Substitutions in a nanobody against an Actinomycetes carrier domain-containing protein

The target is a carrier domain-containing protein from Actinomycetes, possibly a single domain of it.

Target sequence: MTELPSTELPSTTATGTDLDGDPVEVVEAVWARALDMETIDPDDGFFDLGATSTMIVDVVRVLRGRWPDLRIVDVFAHATVRQLAAFLGDG

Starting nanobody (VHH), numbered sequentially rather than by an antibody scheme: QLQLVESGGGLVQAGGSLRLSCTASGSPGDAGWFRQGPGKEREFVAYISDSDGSTYYADSVKGRFTISRDNAKNTLYLQMNSLKSEDTAVYYCAAFREVDGDLFLVWGKGTRVTVSS

This is the structural model for those sequences.
């Protein structure tokens, strides 16, 4: 019984980049879904794009699937796709 | 159950200053201030990390607002200087709580700030 074909893993996003992809692509996909947008400019501020407090909590919960130590304050400190992805990539 | 109570709001002239307080019934953890202007979504103002005291501000308030805390009193402060009519809003204290690895957002009741020109 083989469970290894990566192309057969259930995808939770339209990009096929659930949580395993490049951090920039993962963060963009999660936020774009929360904001109901197709894409997000990596340098646009989440709060300028209309992120609500509920969206922030939901995004952090999703991203904790890969980065379990992510905190709400980290989103405020790194309030763009590029900034948050860089923070998550460092560790 | 954590409870947050804001105070210090009021009417102030443009260019003036006001200090908001938020008293928590226990340690609030990471905490901050949000505001909601008439007909607008609730927006981020300022945040302070519990772990190292680092502070973060919305661009619209940087250099004018200062967040601080007094851990002995479980109180969060927002010093607002050089107030503008655009700062008119209900200001909410918020705490981000973690229970059993799950995240919860706790809000205060809000305090109204009106900046008159």
């Amino acid at each position: 019984m083989t469970e290894l074909p990566s192309t057969e893993l259930p995808s939770t996003t339209a990009t096929g980049t659930d949580l395993d992809g490049d951090p920039v692509e993962v963060v963009e996909a999660v936020w774009a879904r929360a904001l109901d947008m197709e894409t997000i400019d990596p340098d646009d501020g989440f709060f300028d794009l209309g992120a609500t407090s509920t969206m922030i909590v939901d995004v952090v919960r999703v991203l904790r699937g890969r980065w379990p130590d992510l905190r709400i304050v980290d989103v405020f400190a790194h309030a763009t796709v590029r900034q948050l992805a860089a923070f998550l990539g460092d560790g | 159950q954590l409870q947050l109570v804001e105070s210090g709001g009021g009417l102030v002239q443009a260019g003036g200053s006001l200090r908001l307080s938020c008293t928590a019934s226990g340690s609030p953890g990471d905490a901050g201030w949000f505001r909601q202007g008439p007909g607008k979504e609730r927006e981020f103002v300022a945040y302070i990390s519990d772990s190292d005291g680092s502070t973060y501000y919305a661009d619209s308030v940087k250099g004018r607002f200062t967040i601080s805390r007094d851990n002995a009193k479980n109180t969060l402060y927002l010093q607002m200087n050089s107030l503008k009519s655009e700062d008119t809003a209900v200001y909410y204290c918020a705490a981000f709580r973690e229970v059993d690895g799950d995240l919860f957002l706790v809000w205060g009741k809000g305090t109204r700030v009106t900046v008159s020109s």

Nothing here is measured experimentally; all structures and binding effects are computational predictions.

Round 1. The starting nanobody, the first baseline, receives F96E+L103P+F104Y. F96 rests against target I72 and F76, L103 lies against target V60, R64 and I72, and F104 has no steady contact. The variant is predicted to be a much stronger binder and becomes the baseline. E96 hydrogen-bonds to the backbone of target I72 and V73, P103 keeps the leucine's contacts and adds a backbone hydrogen bond to target R61, and Y104 only grazes the surface. Elsewhere, the backbones of binder R42 and G101 gain hydrogen bonds to target S53 and R64, respectively. These polar links may explain the gain, although this round isolates no single substitution.

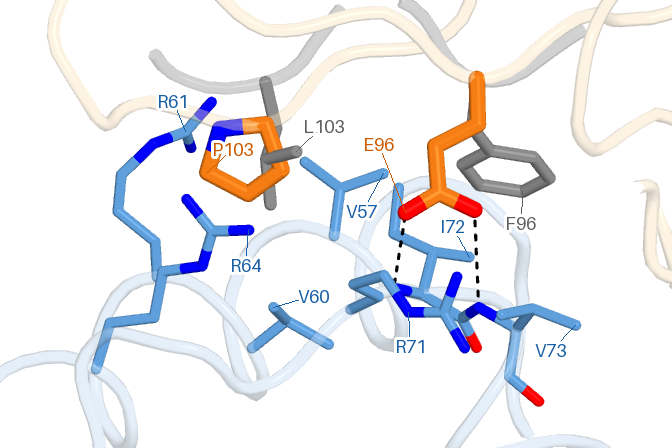
L103P and F96E near target R61, R64, I72 and V73, with old side chains gray, new ones orange and target residues blue. The close-ups each come from a single predicted structure, whose polar contacts are dashed; the text goes by what most predictions agree on, which may be fewer bonds.

Round 2. E98V replaces a glutamate that forms a salt bridge with target R64. Predicted binding is on par with the baseline, which is retained. V98 makes only marginal contact with the arginine. The salt bridge therefore seems to contribute little, perhaps because water competes for both charges.

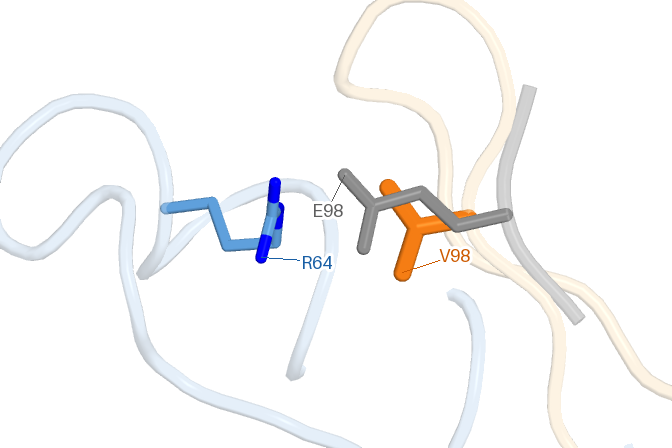
E98V beside target R64.

Round 3. E96F restores the original phenylalanine where glutamate contacts target R71 and hydrogen-bonds to the backbone of target I72 and V73. With it in place, the binder is predicted to underperform the baseline by a wide margin. F96 touches target I72 and F76 but cannot make those hydrogen bonds, and binder D30 and R42 also lose contacts. This reversal isolates the value of E96, and suggests that the backbone at the start of this target helix is better served by a hydrogen-bond acceptor than by a nonpolar ring.

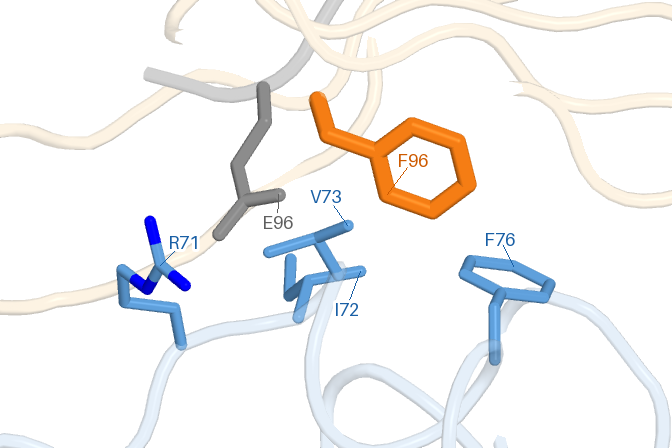
E96F among target R71, I72, V73 and F76.

Round 4. Y56M alters a tyrosine that lies against the target's helical F76 and A77. After the substitution, computed affinity is lower than the baseline's. M56 only brushes target R71, D74 and H78, and the backbone hydrogen bond between binder R42 and target S53 disappears. A flexible methionine probably covers this nonpolar patch less well than the broad tyrosine ring.

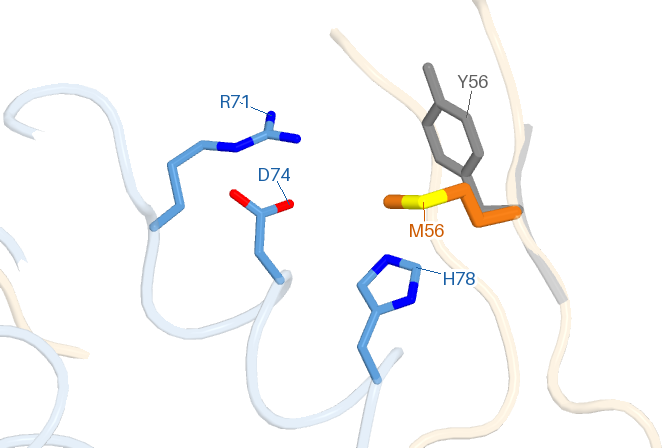
Y56M near target R71, D74 and H78, with the old binder laid onto the new pose.

Round 5. D30N neutralizes an aspartate that forms a salt bridge with target R71 and touches target V73. Against the baseline, it is predicted to win on binding, and it is carried forward. N30 keeps the valine contact and gives up the salt bridge, so the contacts alone do not explain the gain. One possibility is that a neutral amide sheds water more cheaply than a carboxylate beside a nonpolar side chain.

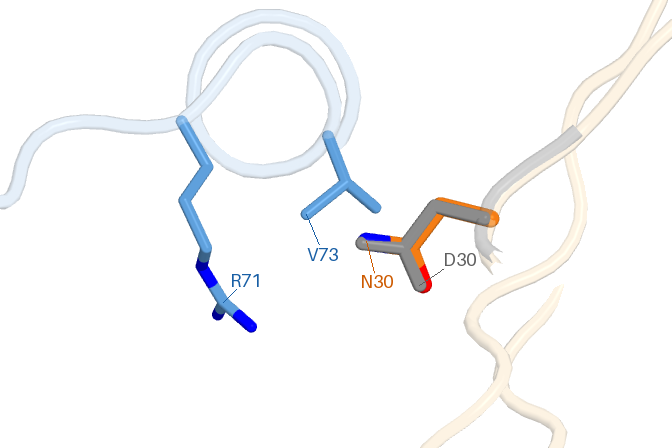
D30N beside target R71 and V73.

Round 6. N30M+S49F+Y56F+E98N changes N30, which contacts target V73; S49, which grazes the same valine; Y56, on target F76 and A77; and E98, paired with target R64. The variant is modelled as a much weaker binder than the baseline. It cannot be placed reliably on the target, so its contacts are unknown. Larger side chains at binder positions 30 and 49 may crowd the valine, but the cause is unresolved.

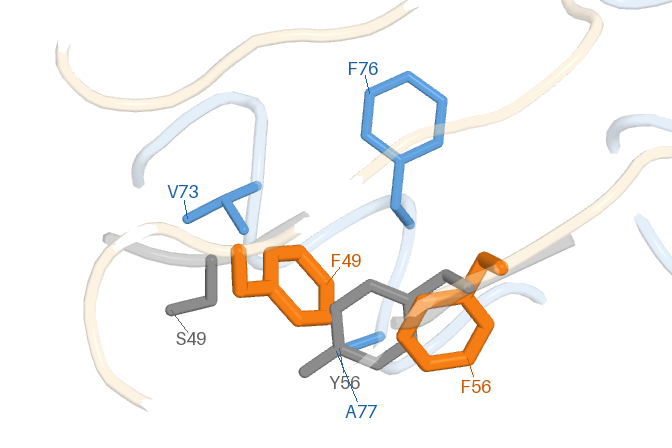
Y56F and S49F near target V73, F76 and A77.

Round 7. The substitutions are Y56I+G101L+D102W+L105F. In the baseline, Y56 covers target F76 and A77, the G101 backbone bonds to target R64, D102 pairs with target R61, and L105 touches target V57 and I72. Binding is expected to be looser than the baseline's. F105 additionally reaches target S53 and F76, and L101 keeps the backbone bond. However, I56 loses target A77, W102 lies against target R61 without a salt bridge, and binder P103 loses its hydrogen bond to that arginine. Extra nonpolar contact apparently does not repay these losses.

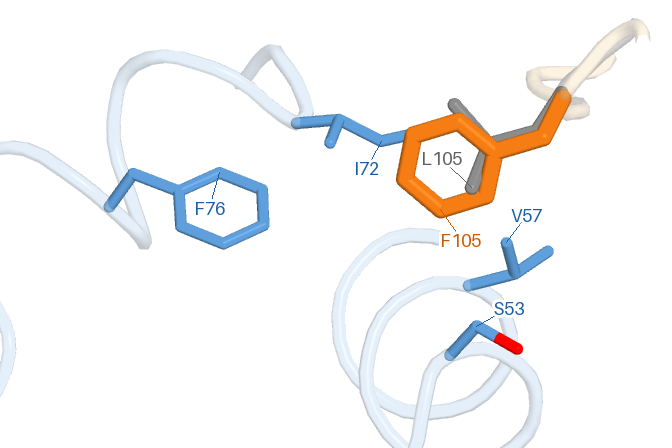
L105F among target S53, V57, I72 and F76.

Round 8. S54Y+D102E+P103L alters S54, which has no steady contact; D102, paired with target R61; and P103, seated against target V60, R61, R64 and I72. With these in place, the binder is predicted to fall far short of the baseline. Neither Y54 nor E102 engages the target steadily. L103 retains most of the proline's contacts, including the backbone hydrogen bond, but binder G101 loses its bond to target R64. Charge alone thus seems insufficient at position 102; side-chain length and loop shape may both matter.

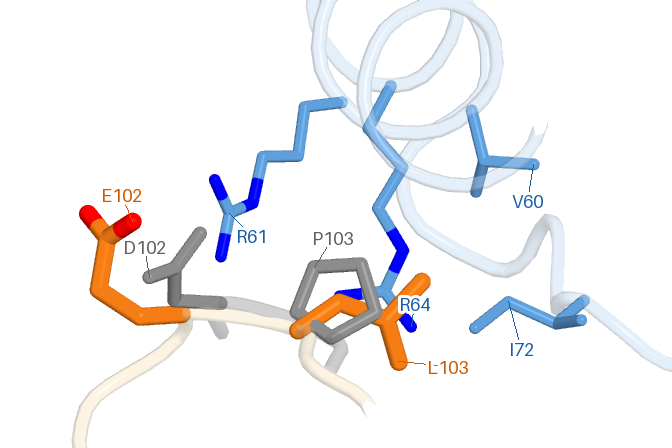
P103L and D102E near target V60, R61, R64 and I72.

Round 9. N30W puts tryptophan in place of the asparagine touching target V73. After the substitution, predicted affinity is far below the baseline's. W30 still touches the valine, but the nanobody shifts. Binder D50 and E96 gain salt bridges to target R71 and R64, while binder F34, E41 and F44 lose their respective contacts with target S53, T52 and F47. The bulky ring probably levers the nanobody framework away from its seat.

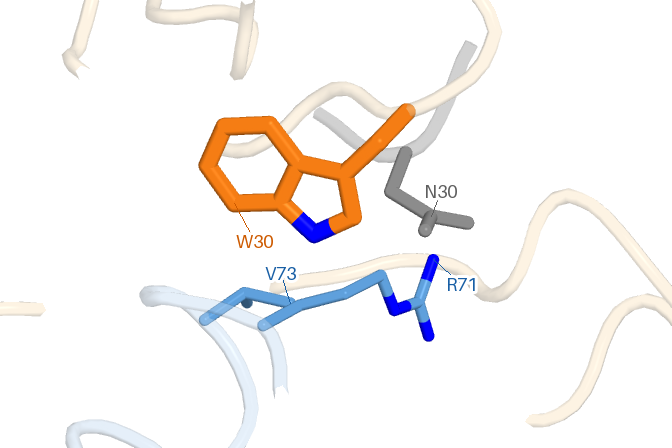
N30W near target R71 and V73, with the old binder laid onto the new pose.

Round 10. N30Q+Y47H+Y56F+D102N affects N30 on target V73, Y47 on target V73 and F76, Y56 on target F76 and A77, and the D102 salt bridge to target R61. Against the baseline, the combination is predicted to lose heavily on binding. H47 keeps the tyrosine's partners, but Q30 moves to target R71, F56 retains only target A77, and N102 scarcely reaches target R61. Several modest chemical changes may add up to a poor fit.

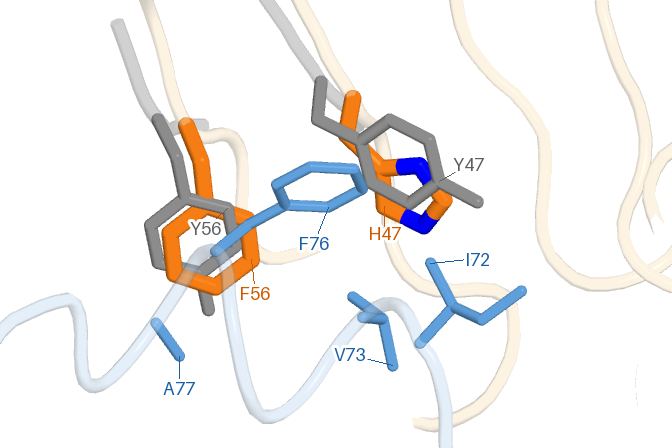
Y56F and Y47H near target I72, V73, F76 and A77.

Round 11. E96Y+G101W+P103Y places aromatic rings where E96 bonds to the backbone of target I72 and V73, G101 bonds to target R64, and P103 sits against target V60, R61, R64 and I72. The variant is computed to be a far weaker binder than the baseline. No dependable bound arrangement emerges. Removing the carboxylate while enlarging a closely fitted loop plausibly disrupts the interface.

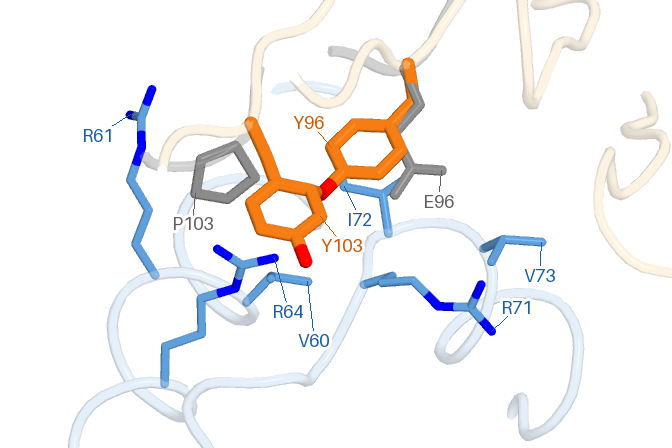
P103Y and E96Y near target R61, R64, I72 and V73, with the variant laid onto the earlier design's pose.

Round 12. Y56V+E96D+D102N replaces the tyrosine on target F76 and A77, the glutamate bonded to the target backbone, and the aspartate paired with target R61. Predicted binding is much looser than the baseline's. V56 only skims its patch, N102 merely brushes target R64, and D96 touches target I72 without the hydrogen bonds. Aspartate may be too short to reach that backbone, though the other losses could matter as much.

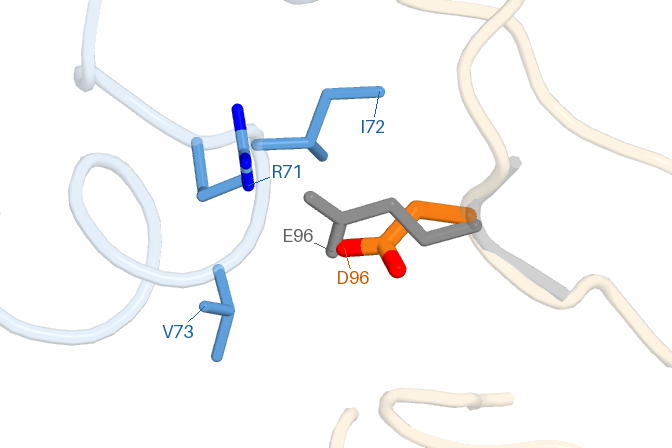
E96D beside target R71, I72 and V73.

Round 13. Y56K introduces a positive charge where tyrosine covers target F76 and A77. With lysine in place, the binder is expected to trail the baseline by a large margin. K56 makes only glancing contact with target A77 and H78, and binder F34, E41 and Y47 lose contact with target S53, T52 and F76, respectively. A flexible, charged chain likely suits this nonpolar patch poorly, and the tyrosine may also steady the wider framework interface.

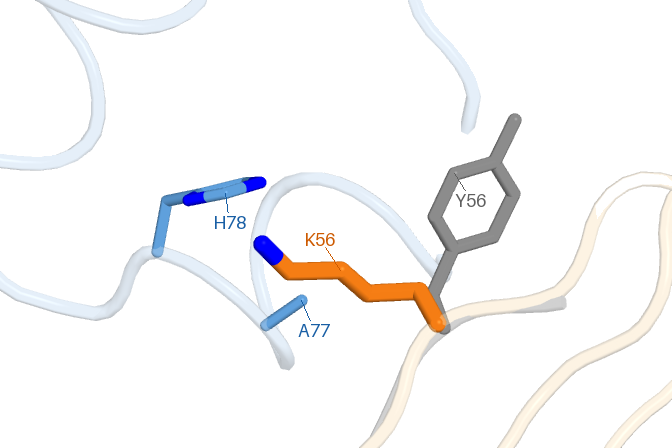
Y56K near target A77 and H78, with the old binder laid onto the new pose.

Round 14. Y56D+E96P+P103M changes the tyrosine on target F76 and A77, the glutamate bonded to target I72 and V73, and the proline against target V60, R61, R64 and I72. After these substitutions, modelled affinity is much lower than the baseline's. The variant's position on the target is uncertain. Proline cannot supply the glutamate's side-chain hydrogen bonds, and aspartate brings charge to a nonpolar patch, so either could contribute.

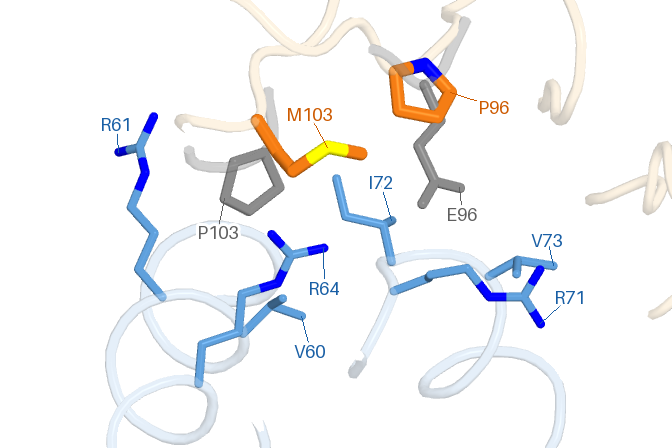
P103M and E96P near target R61, R64, I72 and V73, with the variant laid onto the earlier design's pose.

Round 15. E96Q swaps an amide for the carboxylate bonded to the backbone of target I72 and V73. Against the baseline, it is predicted to lose substantially on binding. Q96 still touches target I72 but hydrogen-bonds only to target V73, and binder L105 loses target V57. Since side-chain length is preserved, the likely requirement is the charged carboxylate, whose oxygens can both accept bonds from backbone NH groups.

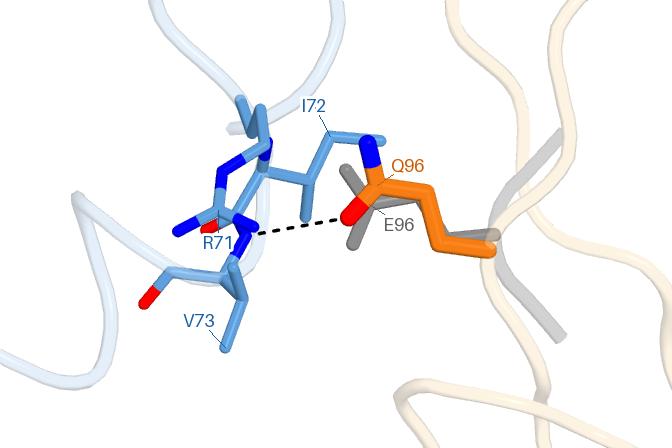
E96Q beside target R71, I72 and V73.

Round 16. In P28L+T55K+E98D+V99Y, the only replaced residue with a steady contact is E98, which pairs with target R64. The variant is predicted to be a stronger binder and becomes the baseline. D98 preserves the salt bridge, while L28, K55 and Y99 make no lasting contact. The contacts do not explain the improvement; an indirect effect on loop shape is possible, but no substitution can be singled out.

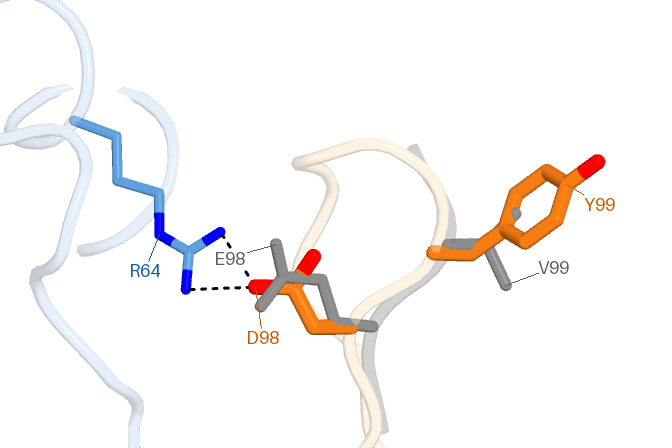
E98D and V99Y shown with target R64.

Round 17. N30Y+S49I+L105A alters N30 and S49, which respectively contact and graze target V73, and L105, which lies against target V57 and I72. Binding is computed to be far looser than the baseline's. No reliable complex is obtained. Added bulk near target V73 and a gap left by the shortened leucine are both plausible causes.

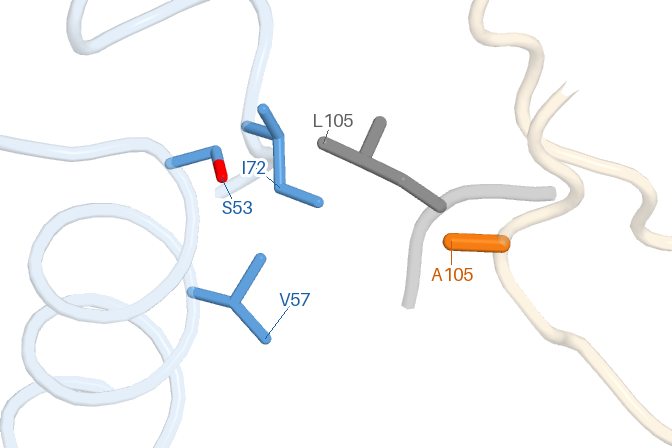
L105A near target S53, V57 and I72, with the variant laid onto the earlier design's pose.

Round 18. Y56F+D98Q+G101L+D102T changes Y56 on target F76 and A77, the G101 backbone's partnership with target R64, and the aspartates paired with target R64 and R61. With these in place, the binder is predicted to underperform the baseline greatly. F56 and L101 preserve the earlier contacts, but Q98 only grazes target R64 and T102 touches target R61 without a salt bridge. Losing both acids is a likely cause, and round 2 hints that the one at position 98 matters less.

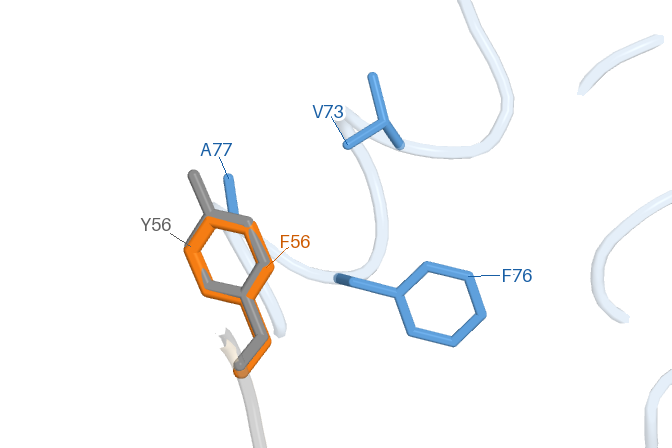
Y56F near target V73, F76 and A77.

The best design is the baseline set in round 16, which carries P28L+D30N+T55K+F96E+E98D+V99Y+L103P+F104Y and is predicted to bind far more strongly than the starting nanobody.

Final sequence: QLQLVESGGGLVQAGGSLRLSCTASGSLGNAGWFRQGPGKEREFVAYISDSDGSKYYADSVKGRFTISRDNAKNTLYLQMNSLKSEDTAVYYCAAERDYDGDPYLVWGKGTRVTVSS

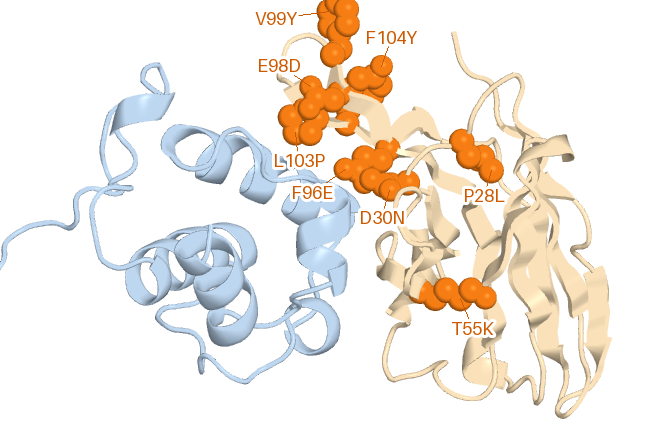
The whole final complex, with the target pale blue, the binder pale orange and side chains that differ from the start as orange spheres.

Against this target, the predictions favor a binder that combines precisely placed polar groups with aromatic cover. The clearest preference is glutamate at position 96, bonded to the backbone of target I72 and V73; even glutamine is a poor replacement. Tyrosine is favored at position 56 over target F76 and A77, with binder F34, F44 and Y47 also surrounding that phenylalanine. At position 30, small, neutral asparagine suits target V73 better than aspartate or tryptophan.

Along the target helix bearing V57, V60, R61 and R64, the favored binder loop has G101 and P103 making backbone hydrogen bonds, D102 forming a salt bridge, and L105 providing nonpolar contact, although this evidence comes only from combined substitutions. Position 98 is more tolerant, with a salt bridge that appears dispensable on its own. The predictions argue against removing the carboxylate at 96, placing flexible or charged chains at 56, adding bulk at 30, or trading the loop's polar links to the target arginines for larger hydrophobic side chains.